The target was a short-chain dehydrogenase/reductase (SDR) from a Gammaproteobacteria bacterium.

Target sequence: MPSLLVTGANRGLGFAFARSYSAYGWKVIATCRAPEKATELQHLAKKSDSQVMIEKLDVLDHEAIDALAARHRGRSLDLLINNAGIVGPFPYAEHLKRQRFGTLDYELWTEVVRTNSFAPVKMAEAFLESLLLGKNPKIVSVSSTVGSNVESTIPSYLYGSSKATLNKVMTLLAQTLRKHEIIVALLCPGHAKTRMGLETNANIEVQDSCAGMCKLIDELTMSDTGTFTRYNGEPIAW

Starting minibinder sequence: NTRILSQEEADAIVEELNKEVEADPSMTKKAKREAKAFYKQMLKEYGDELTLDMIKEFADLFQEALILHPEDFEDDDDN

The predicted pose of the binder on its target:
């Protein structure tokens, strides 16, 4: 029975991954910061008859990451999805200036980088032994085109740089883990273009983005390691 | 497109985006309010440097937030 660990599983895309892989018959380790508040995730776990296990985890807490990996030592892991992340504080309009040159918030920047960039690397380190026991092990990280040096046009110093950093460290990790035949890939959950000028951007539902990414993940081979791809299969320029 | 837009051009594009937002049946009332507030703040913060590509990407970024954190955009229980 294949197994998934997904971070940030209590809401949005992370919950969609947990639900989808549970429906596929996978064992799912679904992490979130506050399981007691994750009502829908709790319902999924109860309905799944122990296929979905909820684990409390703040990805900023490296000792907690190590402890979680230790509790699962000896069990195989076939898929690690690094989904936990932040775009910025809500409401997004109110906080836009904190990411702008001239009014940058360096404390927030540190939090964004630690969450979006460092945590995925730490997760991969801690779970390496489990991934080595996997049948076709994959590390997938949720990134963004805002982190693309070529495609991004907005000066998002915090979020954009954190995703560019994630992109870089995951390409290094793909090189490091090639000898182990562990696939390392970056996926972007949105922004499929439909038509120029009428639909400046596709409106994408969470379930459609998740379905697209699940299909791509299933199709990944070692020839795809170190790639950066939209949910619909389009490559993204670095 | 790297041409910096005039204020009138940027305002017109945001008006078009706001019309698309209002017409989108998949967006909640809260999501529509937050999108329009986001585009208004984009004009305030970046208005003298915006290109068409930048406006499109800010819209993409807002859409990404809707996908990642849909709970932030749920309407009150008055439905």
């Amino acid at each position: 029975m294949p197994s998934l660990l997904v971070t940030g599983a209590n809401r949005g895309l992370g919950f969609a991954f947990a639900r989808s892989y549970s429906a596929y018959g996978w064992k799912v380790i679904a992490t979130c910061r506050a399981p007691e508040k994750a009502t829908e995730l709790q319902h999924l776990a109860k309905k799944s008859d122990s296929q979905v296990m909820i684990e409390k985890l703040d990805v900023l807490d490296h000792e907690a990451i190590d402890a979680l990996a230790a509790r699962h030592r000896g069990r195989s892991l076939d898929l690690l999805i690094n989904n936990a992340g932040i775009v910025g504080p809500f409401p997004y309009a109110e906080h836009l200036k904190r990411q702008r040159f001239g009014t940058l918030d360096y404390e927030l920047w540190t939090e964004v980088v630690r969450t979006n960039s460092f945590a995925p690397v730490k997760m991969a380190e801690a779970f390496l032994e489990s991934l080595l026991l996997g049948k076709n092990p994959k590390i997938v990280s949720v990134s963004s085109t805002v982190g693309s040096n070529v495609e991004s046009t907005i000066p998002s110093y915090l979020y954009g740089s954190s995703k560019a950093t994630l992109n870089k460290v995951m390409t290094l990790l793909a090189q490091t883990l090639r000898k182990h035949e562990i696939i390392v890939a970056l996926l972007c959950p949105g922004h499929a273009k439909t038509r120029m000028g009428l639909e400046t951007n596709a409106n994408i539902e969470v379930q459609d983005s998740c379905a697209g990414m699940c299909k791509l993940i299933d199709e990944l081979t070692m020839s795809d390691t170190g790639t950066f791809t939209r949910y619909n299969g389009e490559p993204i320029a670095w | 497109n790297t041409r910096i837009l005039s204020q009138e051009e940027a305002d017109a594009i945001v008006e078009e985006l706001n019309k698309e937002v209002e017409a989108d049946p998949s967006m909640t009332k809260k999501a529509k309010r937050e999108a329009k507030a986001f585009y208004k703040q984009m004009l305030k913060e970046y208005g003298d440097e915006l290109t068409l590509d930048m406006i499109k990407e800010f819209a993409d970024l807002f859409q990404e937030a809707l996908i990642l954190h849909p709970e932030d955009f749920e309407d009150d229980d008055d439905n």

All structures and changes in binding described here were computed, and none was checked by experiment.

The first candidate carried the binder mutations p.Ala37Gly + p.Tyr46Ser + p.Ala59Arg, and predicted binding was reduced. Tyr46, on helix 2, had rested against the target's Leu96, Arg100 and Pro155, whereas serine offered only a hydrogen bond to Arg100. Positions 37 and 59 merely grazed the target before and after. Losing the aromatic surface was a plausible cause, although a glycine within helix 2 could also have hurt. The starting design remained the parent sequence.

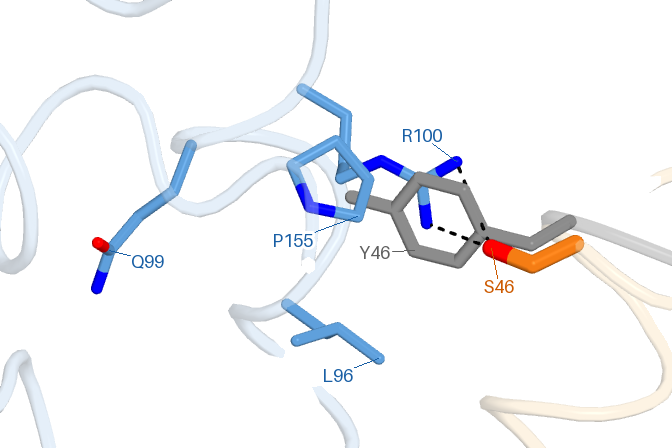
p.Tyr46Ser beside target Leu96, Arg100 and Pro155, with the old side chain gray, the new one orange and target residues blue. Throughout, dashed lines are the polar contacts of just the one model drawn; only those that persist from model to model count as bonds in the text.

With p.Lys56Arg + p.Ala59Val, both on helix 3, predicted binding was essentially unchanged. Lys56 had leaned on target Thr200, while arginine only brushed target Met196 and Leu198. Valine gave up alanine's faint contact with target Asn201. Neither original side chain seemed to contribute much, and the mutations were not kept.

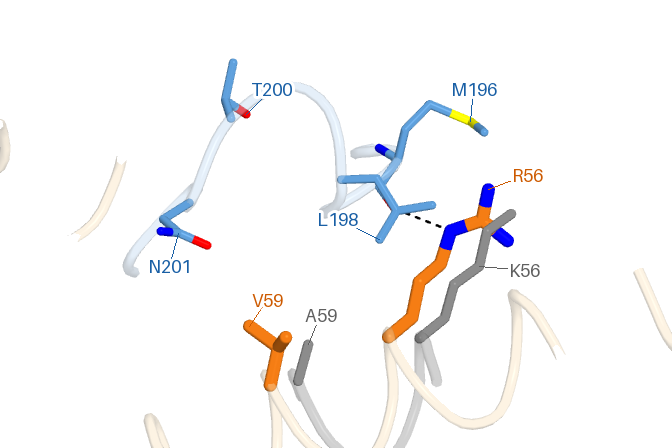
p.Lys56Arg + p.Ala59Val near target Met196, Leu198, Thr200 and Asn201.

The single mutation p.Asp72Asn outperformed the parent sequence in silico and was carried forward. In the loop after helix 3, both aspartate and asparagine lay against target Phe90 and hydrogen-bonded to target Tyr92, so the contacts did not explain the gain. Possibly a neutral amide was easier to shield from water beside those aromatic rings than a charged carboxylate.

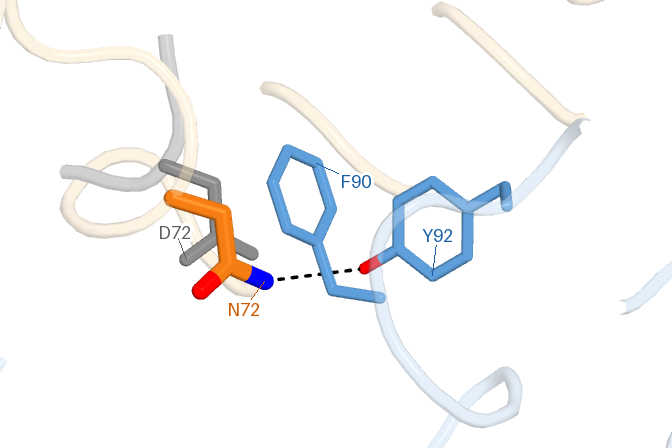
p.Asp72Asn with target Phe90 and Tyr92.

Next came p.Asp24Asn + p.Ile67Met, which improved predicted binding and joined Asn72 in the parent sequence. Loop residue 24, previously without a stable partner, now hydrogen-bonded to the backbone of target Ala202. On helix 3, Met67 preserved the backbone hydrogen bond with target Leu13 and the contact with target Val206, and also reached target Pro189. A flexible, nonpolar side chain may have suited that hydrophobic patch, but either mutation could have supplied the benefit.

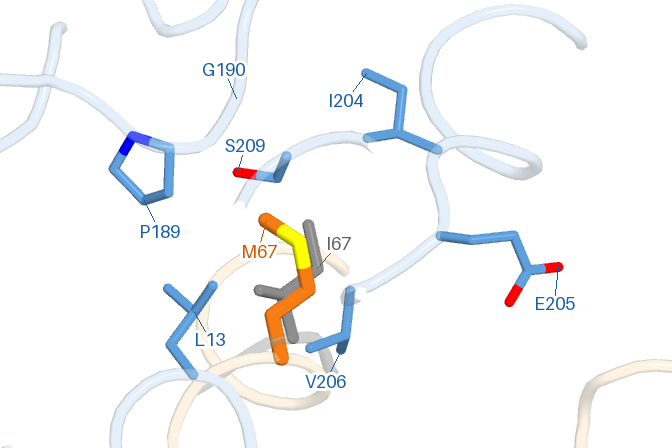
p.Ile67Met among target Leu13, Pro189, Ile204 and Val206.

For p.Gln41Met + p.Glu64Ala, predicted affinity was far lower, and the pair was dropped. Methionine on helix 2 touched the same target residues as glutamine, Ala93 and Leu96. The conspicuous change was on helix 3, where Glu64 had hydrogen-bonded to target Ser144 and Tyr159 and alanine made no lasting contact. A carboxylate is a good acceptor for hydroxyl groups, so its removal was the likelier cause.

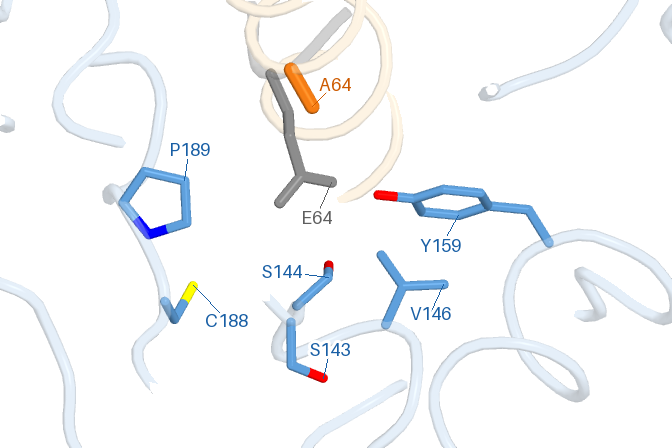
p.Glu64Ala facing target Ser143, Ser144 and Tyr159.

The candidate with p.Lys30Arg + p.Glu57Leu underperformed in silico and was set aside. Position 30, on helix 2, stayed against target Phe90. Glu57, on helix 3, had hydrogen-bonded to target Ser152 and Thr153 and to the backbone of Thr153 and Ile154. Leucine still lay along that loop, but its side chain could form none of those bonds, and the binder's Asp53 also lost hold of target Thr153. The loop appeared to need a polar partner as well as surface coverage.

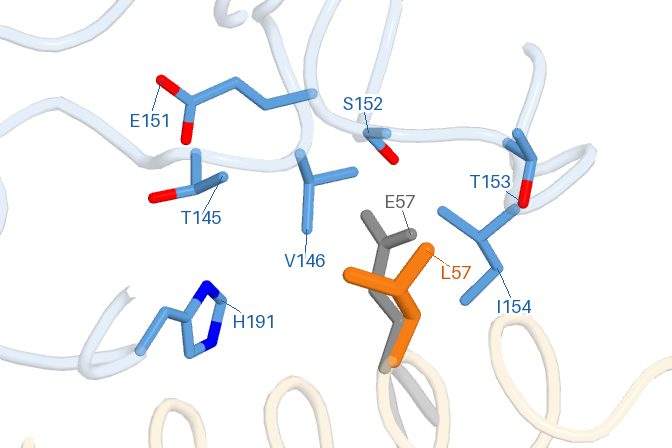
p.Glu57Leu alongside target Ser152, Thr153 and Ile154.

Combining p.Gln63Glu + p.Glu71Ile sharply reduced predicted binding, so neither was retained. Gln63 on helix 3 had touched target Ala202, and Glu71 in the following loop had touched target Arg11. Both replacements disengaged. Hydrogen bonds from the binder's His69 to the backbone of target Gly85 and from its Asn72 to target Tyr92 disappeared too, suggesting a wider disturbance of the binder's loop that could not be assigned to one mutation.

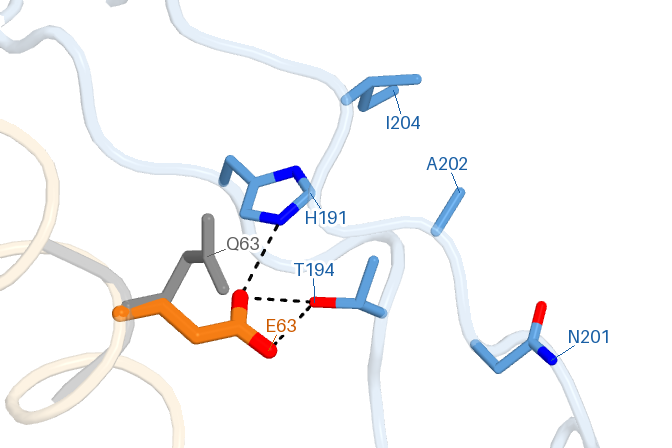
p.Gln63Glu near target His191, Asn201 and Ala202.

After p.Glu45Gln + p.Leu68Met, predicted affinity was about the same, and the parent sequence stood. Gln45 on helix 2 lost the salt bridge to target Arg100 but kept the backbone hydrogen bond and lay against both that residue and target Lys97. On helix 3, residue 68 shifted from target Leu13 to Gly85, Ile86 and Val87. Either both changes were tolerated or their effects cancelled.

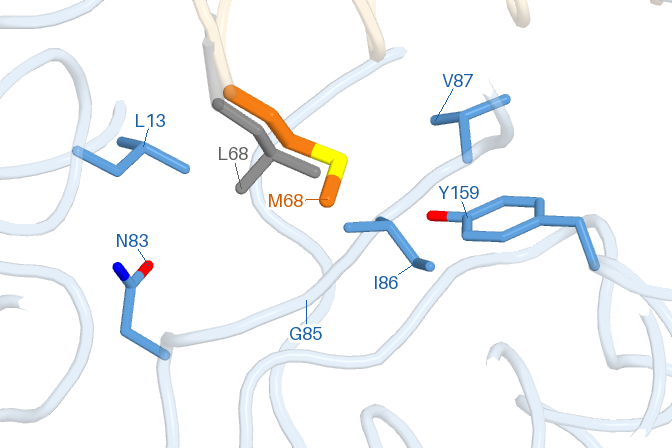
p.Leu68Met with target Leu13, Gly85, Ile86 and Val87.

The triple p.Met67Ile + p.His69Asn + p.Asn72Asp, which restored two starting residues, gave lower predicted affinity and was discarded. Ile67 kept hydrophobic contacts but lacked the backbone hydrogen bond with target Leu13. In the loop, residues 69 and 72 surrendered their hydrogen bonds to target Gly85 and Tyr92 and engaged target Arg11 instead, through a hydrogen bond and a salt bridge respectively. The new interactions apparently did not repay the losses, in line with the earlier preference for Asn72.

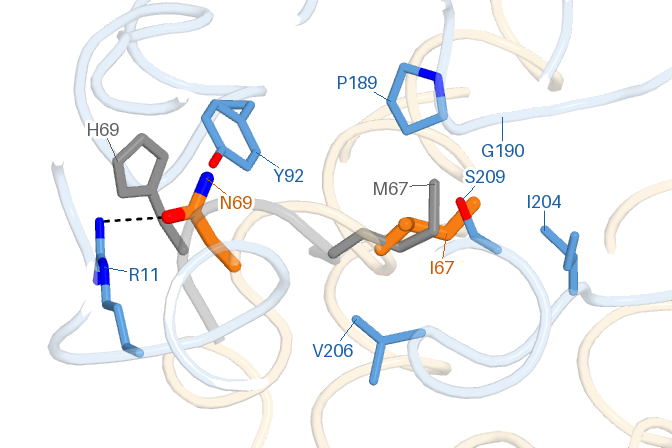
p.Met67Ile + p.His69Asn amid target Arg11, Tyr92, Pro189 and Val206.

On its own, p.Phe38Tyr left predicted binding effectively unchanged and was not adopted. Either ring on helix 2 sat against target Tyr92 and Leu96. The added hydroxyl found no hydrogen-bonding partner on the target, which suggested that the ring provided whatever this position contributed.

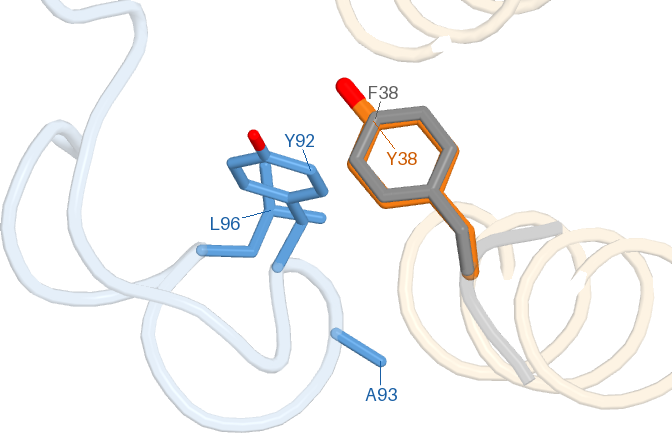
p.Phe38Tyr next to target Tyr92, Ala93 and Leu96.

Introducing p.Tyr46Arg + p.Glu64Lys made predicted affinity much lower, and both were rejected. Arg46 lost tyrosine's contact with target Leu96 and placed a positive charge close to target Arg100. Lys64 still hydrogen-bonded to target Ser144 but no longer to Tyr159. Charge repulsion at one site and the exchange of an acceptor for a donor at the other were both credible causes.

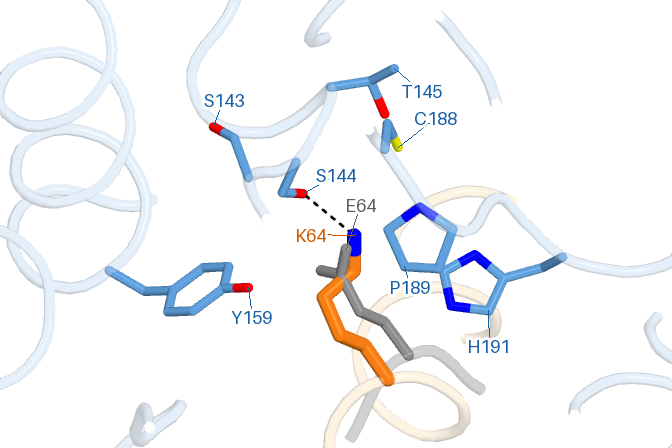
p.Glu64Lys beside target Ser144, Tyr159 and His191.

A candidate bearing p.Phe38Leu + p.Glu57Leu + p.Glu71Gln underperformed the parent sequence in silico and went no further. Leu38 reached target Tyr92 but no longer Leu96, and Gln71 only skimmed target Arg11. Leu57 again lacked the hydrogen bonds to the target's Ser152 to Ile154 loop, and the binder's Asp53 again let go of target Thr153. The repeated pattern strengthened the case for Glu57, though it was never mutated alone.

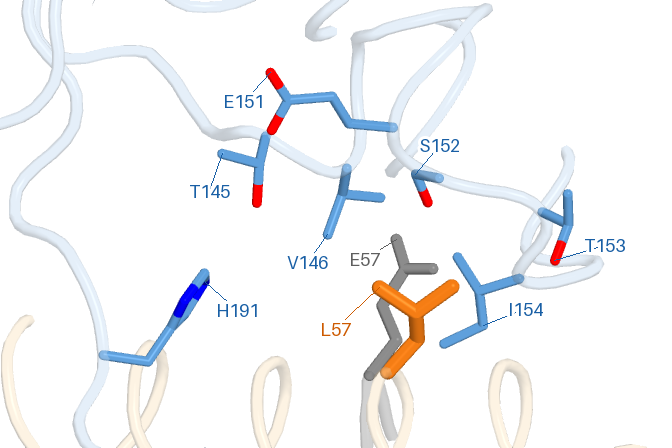
p.Glu57Leu with target Val146, Ser152, Thr153 and Ile154.

With p.Met54Ala + p.Lys56Glu on helix 3, predicted binding was reduced, leaving the parent sequence in place. Met54 had covered target Thr153 and Ile154, which alanine could scarcely reach. Lys56, which in this parent sequence lay on target Leu198, became a glutamate with only glancing contacts to target Arg195 and Met196. Lost nonpolar packing at either site could have accounted for the decline, as could the accompanying release of target Thr153 by the binder's Asp53.

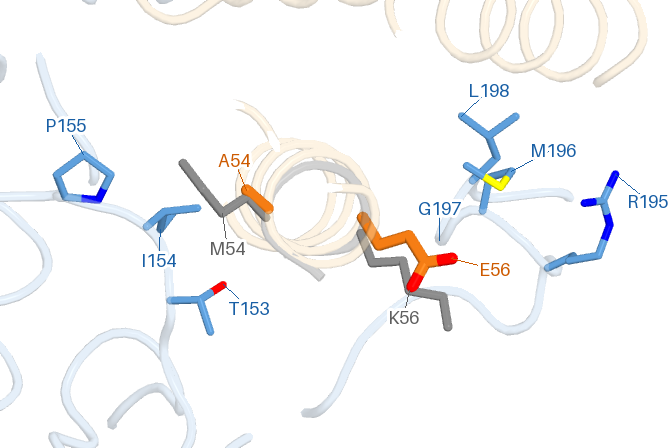
p.Met54Ala + p.Lys56Glu near target Thr153, Ile154, Arg195 and Leu198.

The pair p.Asn24Gln + p.Glu64Asp greatly reduced predicted binding and was not carried forward. Gln24 touched target Asn203 in place of the hydrogen bond to the Ala202 backbone, and the binder's Leu17 came away from target Leu198. Asp64 kept the hydrogen bonds to target Ser144 and Tyr159 and even added one to His191, so the contacts did not readily explain so large a drop. The shorter acid may have reached its partners only at a cost in geometry.

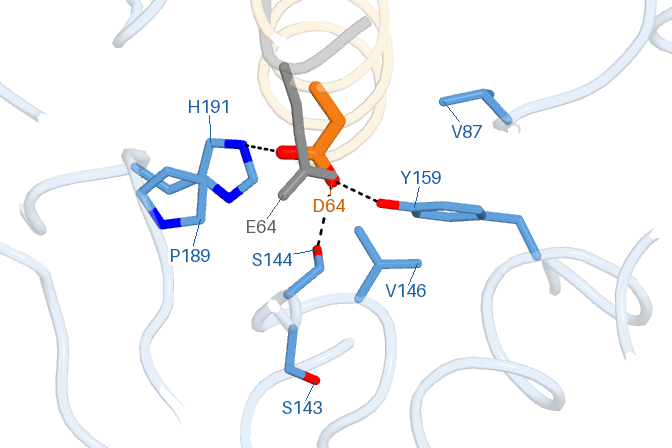
p.Glu64Asp among target Ser144, Tyr159 and His191.

For p.Gln41Arg + p.Gln63Met + p.Met67Asp, predicted affinity was lower, and the parent sequence was retained. Arg41 maintained the contacts with target Ala93 and Leu96, while Met63 left target Ala202 and hardly engaged anything else. Asp67 hydrogen-bonded to target His191 but abandoned Leu13, Pro189 and Val206. A short, charged side chain was probably a poor match for that nonpolar patch.

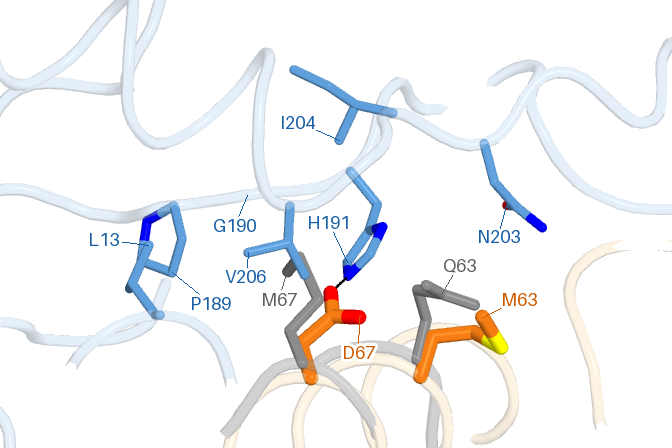
p.Gln63Met + p.Met67Asp with target Leu13, Pro189, His191 and Val206.

The combination p.Lys56Ile + p.Leu66Arg + p.Glu74Asp improved predicted binding, and all three mutations were kept. Their own partners did not change: Ile56 lay on target Leu198, Arg66 on helix 3 had no persistent target contact, and loop residue Asp74 preserved the salt bridge to target Arg11. Elsewhere, the binder's Glu45, Phe62 and Met67 gained packing against target Arg100, Tyr92 and Ile204 respectively. Isoleucine may have been a better neighbor for leucine than lysine was, but its effect was not isolated.

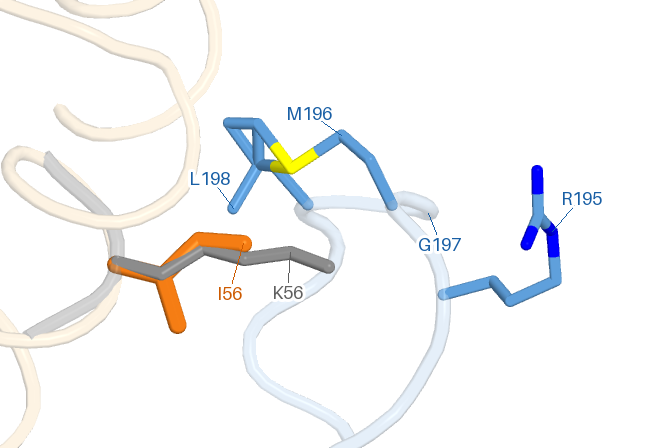
p.Lys56Ile beside target Arg195, Met196 and Leu198.

That candidate was the best overall and far outperformed the starting design in silico, with a confidently modelled interface. It carried p.Asp24Asn + p.Lys56Ile + p.Leu66Arg + p.Ile67Met + p.Asp72Asn + p.Glu74Asp.

Final sequence: NTRILSQEEADAIVEELNKEVEANPSMTKKAKREAKAFYKQMLKEYGDELTLDMIIEFADLFQEARMLHPENFDDDDDN

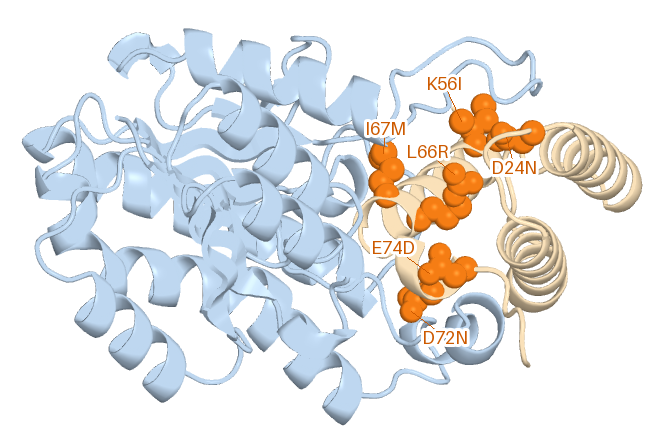
The whole final complex, with the target pale blue, the binder pale orange and side chains that differ from the start as orange spheres.

Taken together, the predictions favored a binder with two glutamates on helix 3: Glu64 for the hydroxyls of target Ser144 and Tyr159, and Glu57 for the target's Ser152 to Ile154 loop. Every candidate that replaced Glu64, even with aspartate, had much lower predicted affinity, although each also carried a second mutation. Around these polar anchors, the favored design used nonpolar side chains, with Met54 on target Thr153 and Ile154, Ile56 on target Leu198, and Met67 among target Leu13, Pro189, Ile204 and Val206.

On helix 2, the predictions favored aromatic rings, either phenylalanine or tyrosine at 38 against target Tyr92 and Leu96, and tyrosine at 46 against target Leu96, Arg100 and Pro155. In the binder's C-terminal loop, they favored neutral Asn72 beside target Phe90 and Tyr92, the only gain traced to a single mutation, while an acid at 74 paired with target Arg11. The changes to avoid, all inferred from combined mutations, were replacing either anchoring glutamate, shrinking residue 46 or 54, putting a positive charge at 46 or a negative one at 67, and loosening the loop's hydrogen bonds to target Gly85 and Tyr92.